Client: The target is HicA, from a Streptococcaceae toxin-antitoxin system.

Target sequence: MGKEKELQKIKDNPKSVTPERLESLCKKYGFMWKQGTNHSITSHALLEESYPIPRHKPIKPVYVKKVIKMIEKVIELEEGLSDER

Starting nanobody: QVQLQESGGGLVQAGGSLRLSCAASGTDFPPILMGWYRQAPGKERELVASIFSTGRTKYADSVKGRFTISRDNAKNTVYLQMNSLKPEDTAVYYCAVGTGPSRGGTVRPDYWGQGTQVTVSS

Computed backbone of the complex, before any changes:
Amino acid sequence: MGKEKELQKIKDNPKSVTPERLESLCKKYGFMWKQGTNHSITSHALLEESYPIPRHKPIKPVYVKKVIKMIEKVIELEEGLSDER
Amino acid sequence: QVQLQESGGGLVQAGGSLRLSCAASGTDFPPILMGWYRQAPGKERELVASIFSTGRTKYADSVKGRFTISRDNAKNTVYLQMNSLKPEDTAVYYCAVGTGPSRGGTVRPDYWGQGTQVTVSS
């Protein structure tokens, strides 16, 4: 399943999202994901702040929704970039 | 320090296919931009294809429809599937990554691989 469809599925139903599923989606969009003792941390090179996510299963929807917004921001930011020819 | 390791080059007959791979190591983040450049003898290095971390791609006109770039961010690896190869595709192919934007919103390659030879015989 393409990452765009997975993003939409999680956005439409943020309940019952596992950390593994969210990590996989984040990595497909170029995010770093680091597991710590009490929480995971995710970020992207274009974002100024990292985001801690508690290590519960499933992840509470408030954290899932925030991560989705971060992914959407990265998509927007990269659309404004160009590569050197 | 970012290190790039290319593989998959070689000799192939015209009409054939090759798949190049390039693994990046030494990065905290998947690179914002990964791509393939090529340089034939006596010519300037030119972009072949590039791909952003979100999957947005660009191709040189000469390879559109024949080459496909893709990446696996979990492995920090970029691939170039080269189909319908022509003798004109003969060159050294370089993996390159851009780790951040410079002024004006352009992402320039910061790190380069050593190159892999692709030779397409007629």

Consultant: Every structure and outcome here is a computed prediction, with no lab measurement behind it.

Client: Does the binder substitution Thr54→Arg undermine what the starting design, our first reference, does well?

Consultant: Yes, it severely undermines predicted binding. Thr54, in CDR2, nestles against target Tyr29, Val74 and Ile75 and hydrogen-bonds to Glu78, while its backbone bonds to target Lys3 and Glu78. With arginine there is no reliable pose, so I can only infer that a long, charged chain fits this largely nonpolar spot badly.

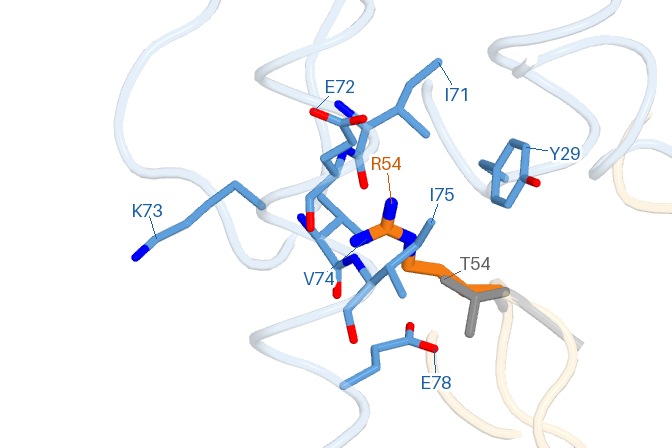
Thr54→Arg laid onto the earlier pose, with the old side chain gray, the new one orange, and target residues including Tyr29, Val74, Ile75 and Glu78 blue. The close-ups each come from a single predicted structure, whose polar contacts are dashed; the text counts only contacts that most of the models share.

Client: After Pro30→Asn and Thr54→His, does the binder attach better?

Consultant: No, it is predicted to attach far less well. In the reference, Pro30 of CDR1 rests on target Gly30. This candidate cannot be placed with confidence. Losing proline's rigidity or forcing a ring into threonine's space could each be responsible.

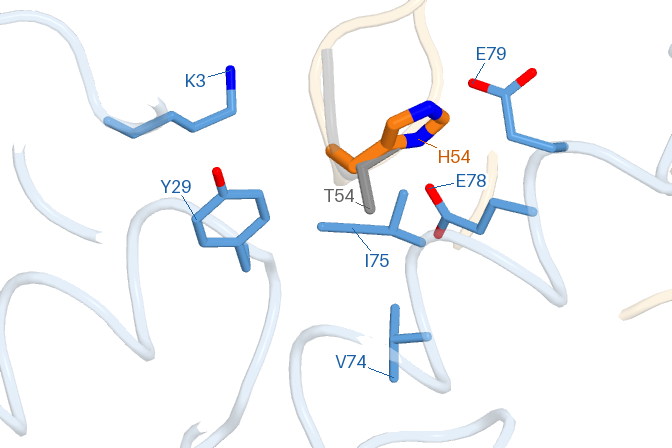
Thr54→His with target Tyr29, Val74, Ile75 and Glu78.

Client: Do Ile32→Phe and Thr54→Tyr give better affinity than the reference has?

Consultant: No, much poorer predicted affinity. Binder Ile32 lies against target Ala45 and Leu46, a natural match for an aliphatic side chain. With both aromatic rings, no dependable complex emerges. Crowding is plausible at either position, and I cannot separate them.

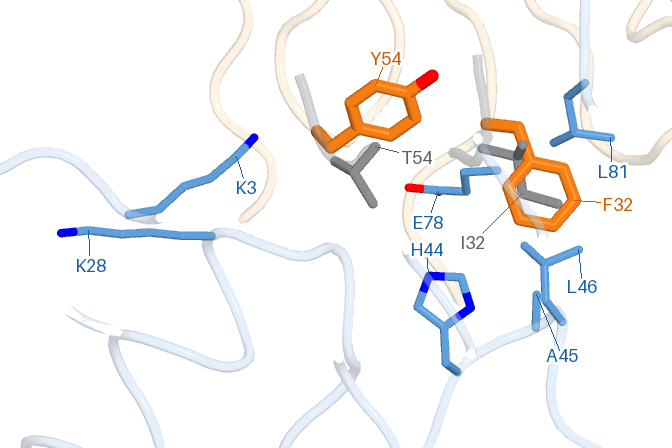
Ile32→Phe and Thr54→Tyr with target Ala45, Leu46 and Glu78.

Client: Does Gly105→Ala compromise binding?

Consultant: No, predicted binding matches the reference. This CDR3 position keeps its backbone hydrogen bond to the backbone of target Ser82, and the new methyl touches target Leu81. There seems to be room for a small side chain but no benefit, so glycine stays.

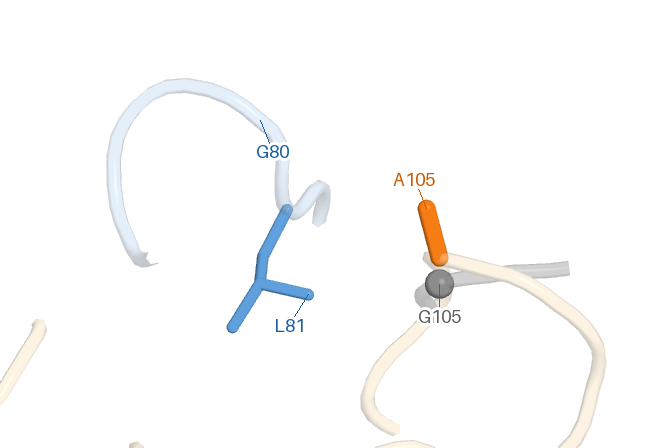
Gly105→Ala with target Gly80 and Leu81.

Client: Sort Leu33→Arg into one of three bins: stronger binder, weaker binder, or no change.

Consultant: No change is predicted. Leu33 leans on target Asp83, whereas arginine only grazes target Asp83, Glu84 and Arg85, forming no salt bridge despite the nearby acids. Binder Thr106 also loses its hydrogen bond to target Ser82. Leucine stays.

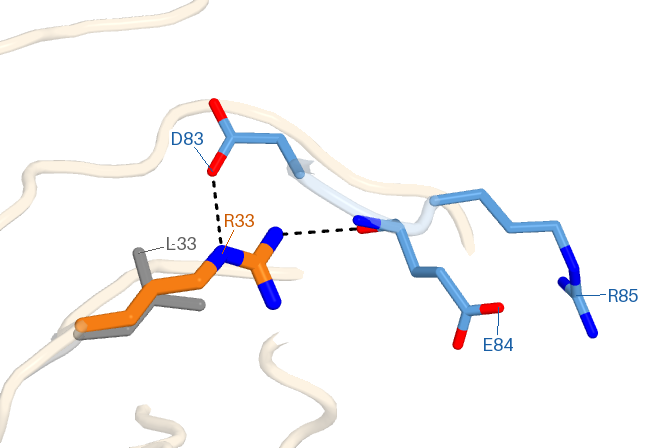
Leu33→Arg with target Asp83, Glu84 and Arg85.

Client: With Ser102→Thr, would you call the result a stronger or weaker binder?

Consultant: Neither; it is modelled as comparable. Neither residue makes lasting contact with the target from this CDR3 position, which probably explains why an extra methyl matters so little. The reference is unchanged.

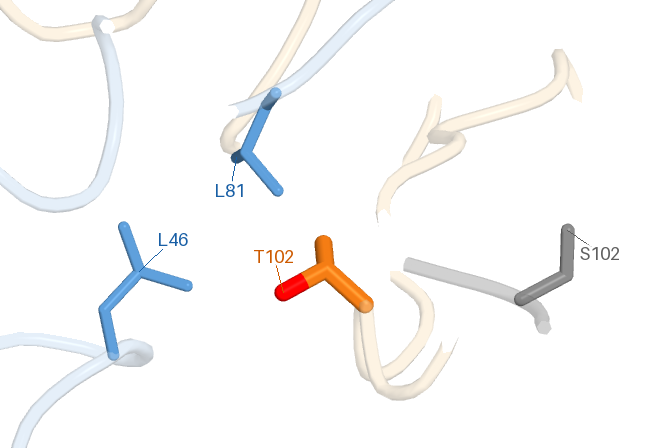
Ser102→Thr, with the old binder laid onto the new pose, and target Leu46 and Leu81.

Client: Does Ser53→Ile undermine what the reference does well?

Consultant: Yes, predicted binding falls sharply. Ser53 in CDR2 hydrogen-bonds to target His44 and Glu78, and its backbone also engages that glutamate. The candidate has no trustworthy pose. Isoleucine removes the hydroxyl and adds greasy bulk, and either could disrupt this polar junction.

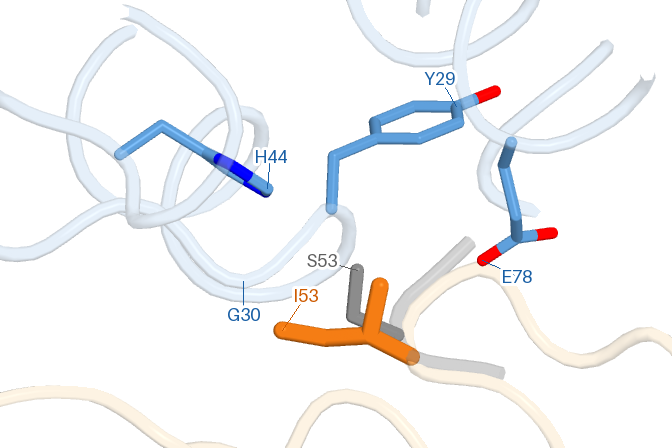
Ser53→Ile with target Tyr29, Gly30, His44 and Glu78.

Client: After Lys58→Asn, does the binder attach better than before?

Consultant: Yes, it is predicted to attach better, and this candidate becomes the reference. Lys58 in CDR2 forms a salt bridge with target Asp83; asparagine instead hydrogen-bonds to that residue and sits against it. Binder Thr106 loses its bond to target Ser82. A short amide may fit more snugly than a flexible lysine, though the contacts alone don't establish why the trade helps.

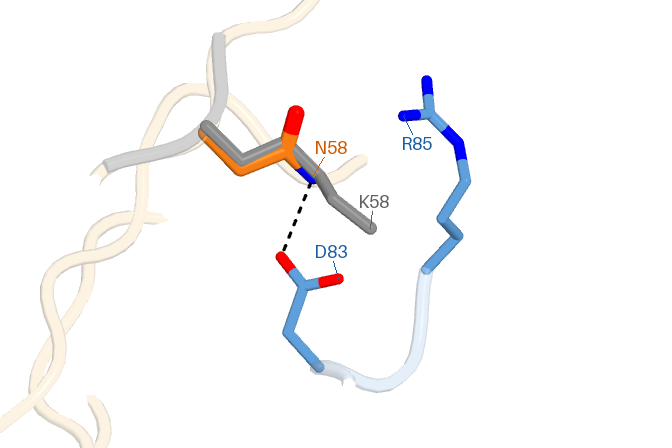
Lys58→Asn with target Asp83 and Arg85.

Client: Does Val107→Pro give better affinity than this new reference?

Consultant: No, poorer computed affinity. Val107 in CDR3 touches target Leu81 and pairs its backbone with those of target Ser82 and Glu84. Proline keeps the Leu81 contact but loses the pairing, probably because it lacks an amide hydrogen and constrains the chain. Binder Arg56 gains bonds to target Glu79 and Asp83, but binder Pro30, Leu33 and Tyr37 all lose contacts.

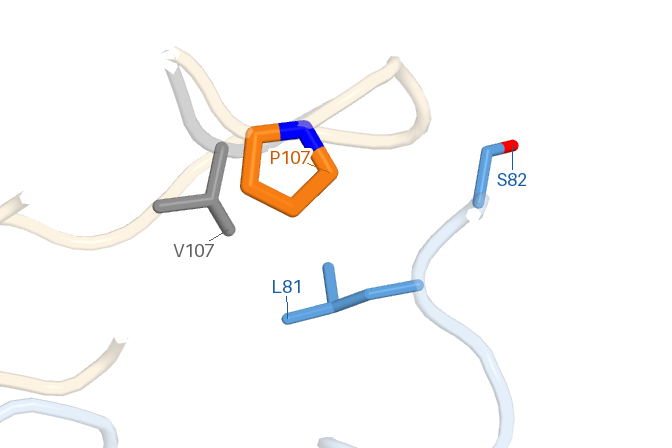
Val107→Pro with target Leu81 and Ser82.

Client: Does Thr54→Trp compromise binding?

Consultant: Yes, heavily, in the prediction. Threonine's fit against target Tyr29, Ile75 and Glu78 gives way to an uncertain placement. Every larger residue tried here accompanies a steep drop, and arginine and tryptophan cause one alone, suggesting a tight site suited to a small hydroxyl-bearing residue.

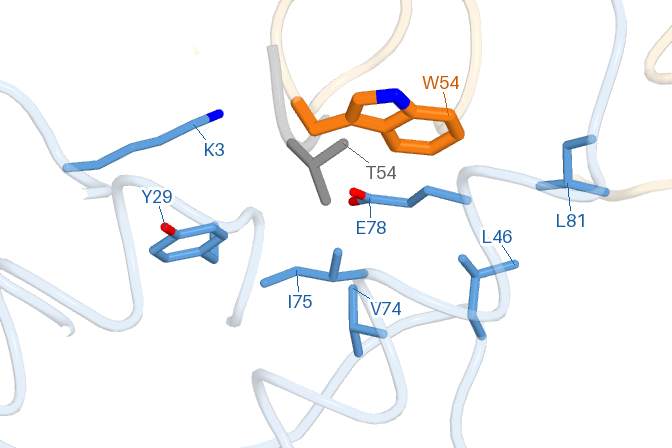
Thr54→Trp with target Tyr29, Val74, Ile75 and Glu78.

Client: Where does Gly55→Leu belong: stronger binder, weaker binder, or no change?

Consultant: Weaker binder, as modelled. Gly55 in CDR2 just brushes target Lys3. Leucine makes fuller contact there, but the binder's framework residue Asn73 loses its hydrogen bond to the backbone of target Lys28. The loop may need glycine's flexibility to seat properly.

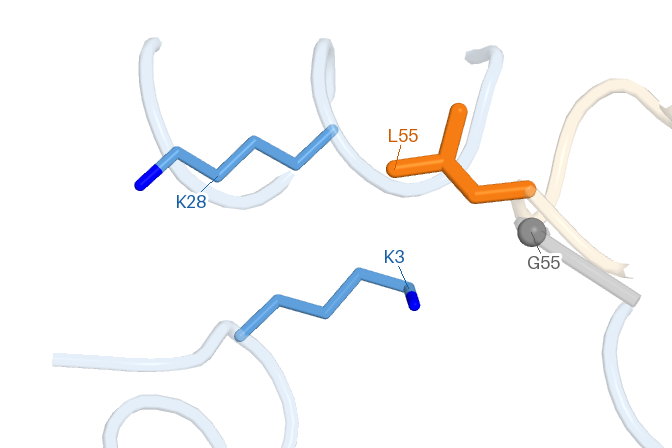
Gly55→Leu with target Lys3 and Lys28.

Client: Would Ile32→Lys make a stronger or weaker binder?

Consultant: Much weaker, by prediction. Isoleucine covers target Ala45 and Leu46, while the lysine candidate finds no convincing pose. The likely cost is putting a charge against nonpolar side chains that cannot replace the water around it.

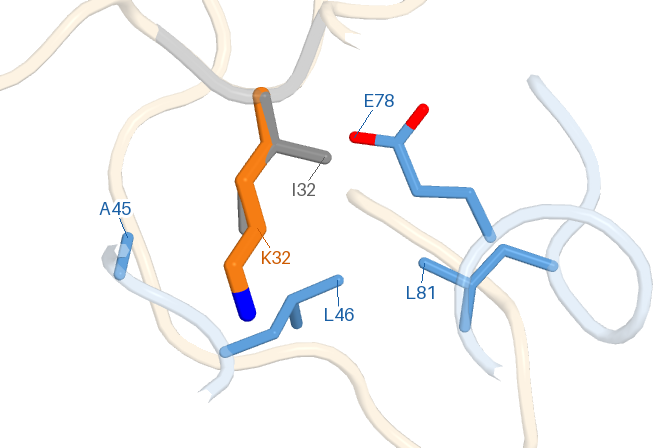
Ile32→Lys laid onto the earlier pose, with target Ala45, Leu46, Glu78 and Leu81.

Client: Do Ser53→Ala and Val107→Leu undermine what the reference does well?

Consultant: Yes, they greatly undermine expected binding, and the pose becomes unreliable. Alanine lacks the hydroxyl that bonds to target His44 and Glu78, and leucine changes the shape presented to target Leu81. The result fits a need for serine's hydroxyl, but doesn't isolate it.

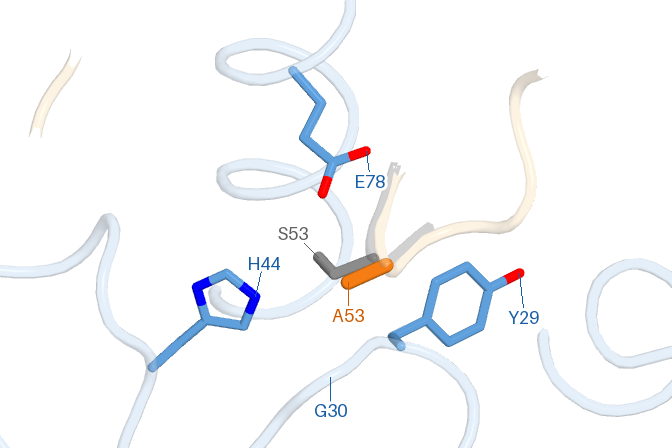
Ser53→Ala with target Tyr29, Gly30, His44 and Glu78.

Client: After Ile32→Asn and Thr106→Asp, does the binder attach better?

Consultant: No, it is expected to attach far less well, with no dependable structure to inspect. Asparagine would bring a polar group to target Ala45 and Leu46. Binder Thr106 lies against target Glu84, which could repel an aspartate. Either or both may be responsible.

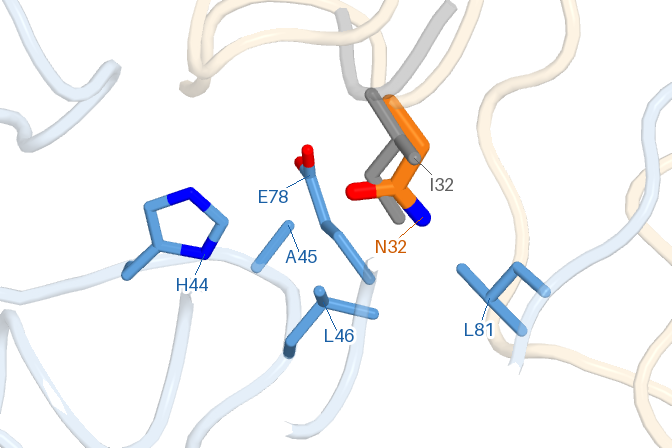
Ile32→Asn with target His44, Ala45 and Leu46.

Client: Does Phe29→Gln give better affinity than the reference has?

Consultant: Yes, better predicted affinity, so it joins Asn58 in the reference. Phe29 in CDR1 lies across target Met32, Ser43, His44 and Ala45. Glutamine still touches the last two, and adds hydrogen bonds to the backbones of target Gly30 and Ser43 and to that serine's side chain. Satisfying these polar groups apparently outweighs losing both the aromatic ring and binder Asn73's bond to target Lys28.

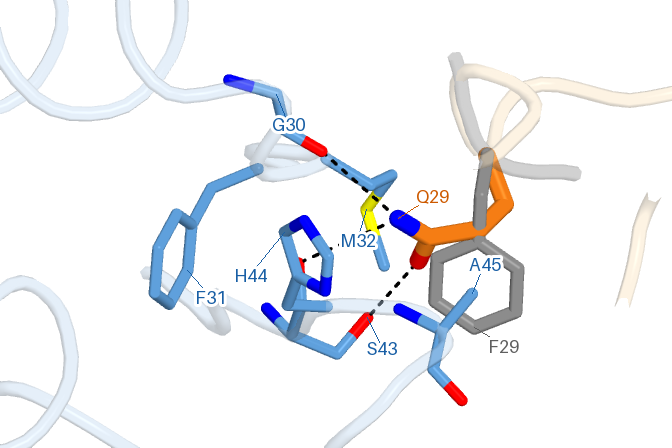
Phe29→Gln with target Gly30, Met32, Ser43, His44 and Ala45.

Client: Do Gly105→Trp and Val107→Leu compromise binding?

Consultant: Yes, modelled binding is far worse. Both positions keep their backbone bonds to target Ser82, and position 107 its bond to target Glu84, but leucine loses valine's contact with target Leu81. Binder Ser50 and Phe52 come away from target Asp83 and Ser82 respectively, although binder Asn73 regains its bond. The combined bulk may loosen the surrounding fit.

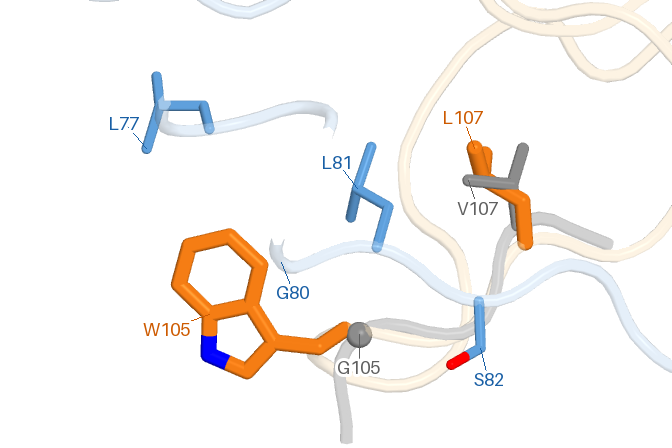
Gly105→Trp and Val107→Leu with target Leu77, Gly80, Leu81 and Ser82.

Client: Sort Asn58→Arg: stronger binder, weaker binder, or no change.

Consultant: No change in predicted binding. The hydrogen bond to target Asp83 becomes a salt bridge, but arginine also presses against the like-charged target Arg85, and binder Ser50 loses touch with target Asp83. These effects may cancel. Asn58 stays.

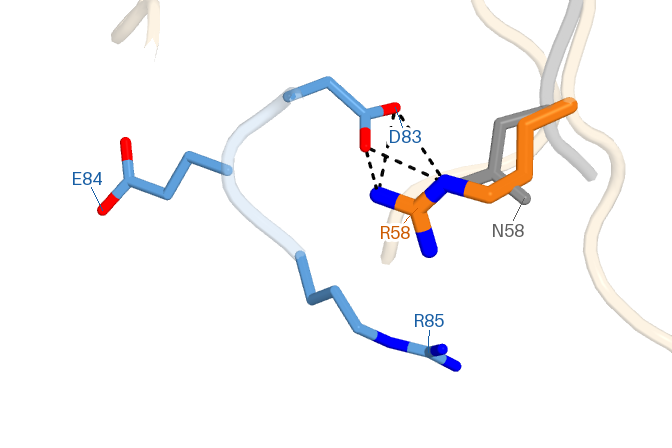
Asn58→Arg with target Asp83, Glu84 and Arg85.

Client: Would Gly105→Trp alone make a stronger or weaker binder?

Consultant: Weaker, in the prediction. The backbone bond to target Ser82 persists and the ring gains no steady partner, so the contacts don't explain the loss. The drop is smaller than when Val107→Leu accompanies it, suggesting that leucine adds harm in that pairing.

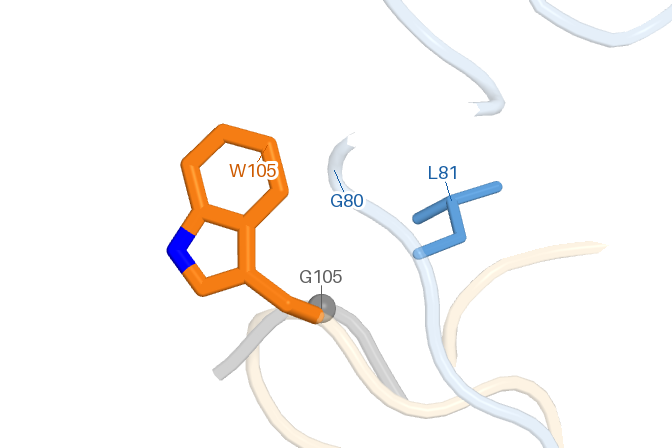
Gly105→Trp with target Gly80 and Leu81.

Client: Do Ile32→Val and Arg56→Pro undermine what the reference does well?

Consultant: No, they are predicted to build on it, and both are kept. Valine stays against target Leu46 but leaves Ala45. In CDR2, proline gives up arginine's hydrogen bonds to the backbones of target Glu78 and Leu81, and only skims target Glu78 and Ser82. Meanwhile, binder Thr54 regains contact with target Val74, and binder Asn73 bonds to the backbone of target Lys28 again. Proline may stiffen the loop, or the smaller valine may allow closer seating; neither can take the credit alone.

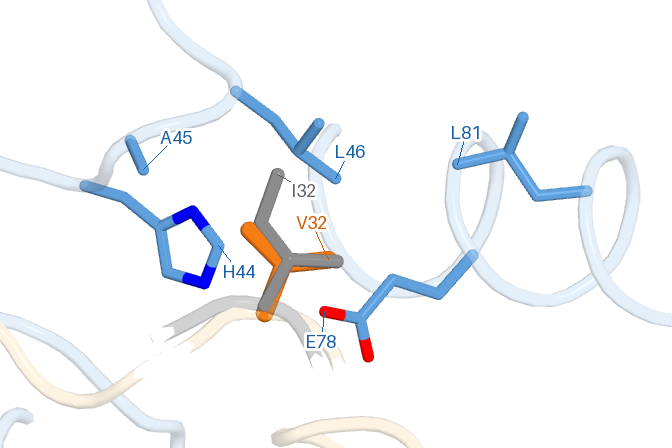
Ile32→Val with target His44, Ala45 and Leu46.

Client: Which design is best overall?

Consultant: The one carrying Phe29→Gln, Ile32→Val, Arg56→Pro and Lys58→Asn. Its predicted binding is far better than the starting design's, and its interface is modelled with confidence.

Final sequence: QVQLQESGGGLVQAGGSLRLSCAASGTDQPPVLMGWYRQAPGKERELVASIFSTGPTNYADSVKGRFTISRDNAKNTVYLQMNSLKPEDTAVYYCAVGTGPSRGGTVRPDYWGQGTQVTVSS

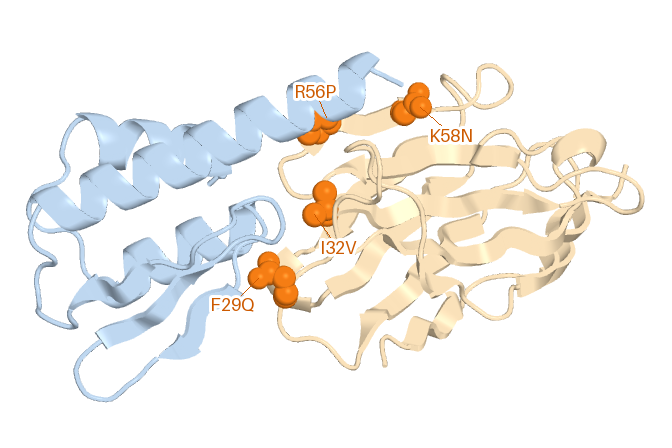
The whole final complex, with the target pale blue, the binder pale orange, and side chains that differ from the start as orange spheres.

Client: What does this target want from a binder?

Consultant: The predictions favor small hydroxyl-bearing residues at the heart of CDR2. Binder Ser53 bonds to target His44 and Glu78, while binder Thr54 engages the same glutamate and fits against target Tyr29, Val74 and Ile75. Beside them, binder Phe52 covers target Glu78, Leu81 and Ser82. Binder Asn73 and Pro101 also make contact, though like Phe52 they are never varied.

In CDR1, the predictions favor glutamine at 29, bonding to target Gly30 and Ser43, and a modest aliphatic residue at 32 against target Leu46, with binder Pro30 resting on target Gly30 through Met32. They also favor asparagine over lysine at 58, with arginine about equal to asparagine, and proline at 56 when paired with valine at 32.

They disfavor bulk at binder positions 53 and 54, lysine and possibly other polar residues at 32, leucine at 55, tryptophan at 105 and proline at 107. Positions 58, 105 and 107 are not among the final design's main contacts, so their structural roles are less certain than that of the Ser53 and Thr54 pair.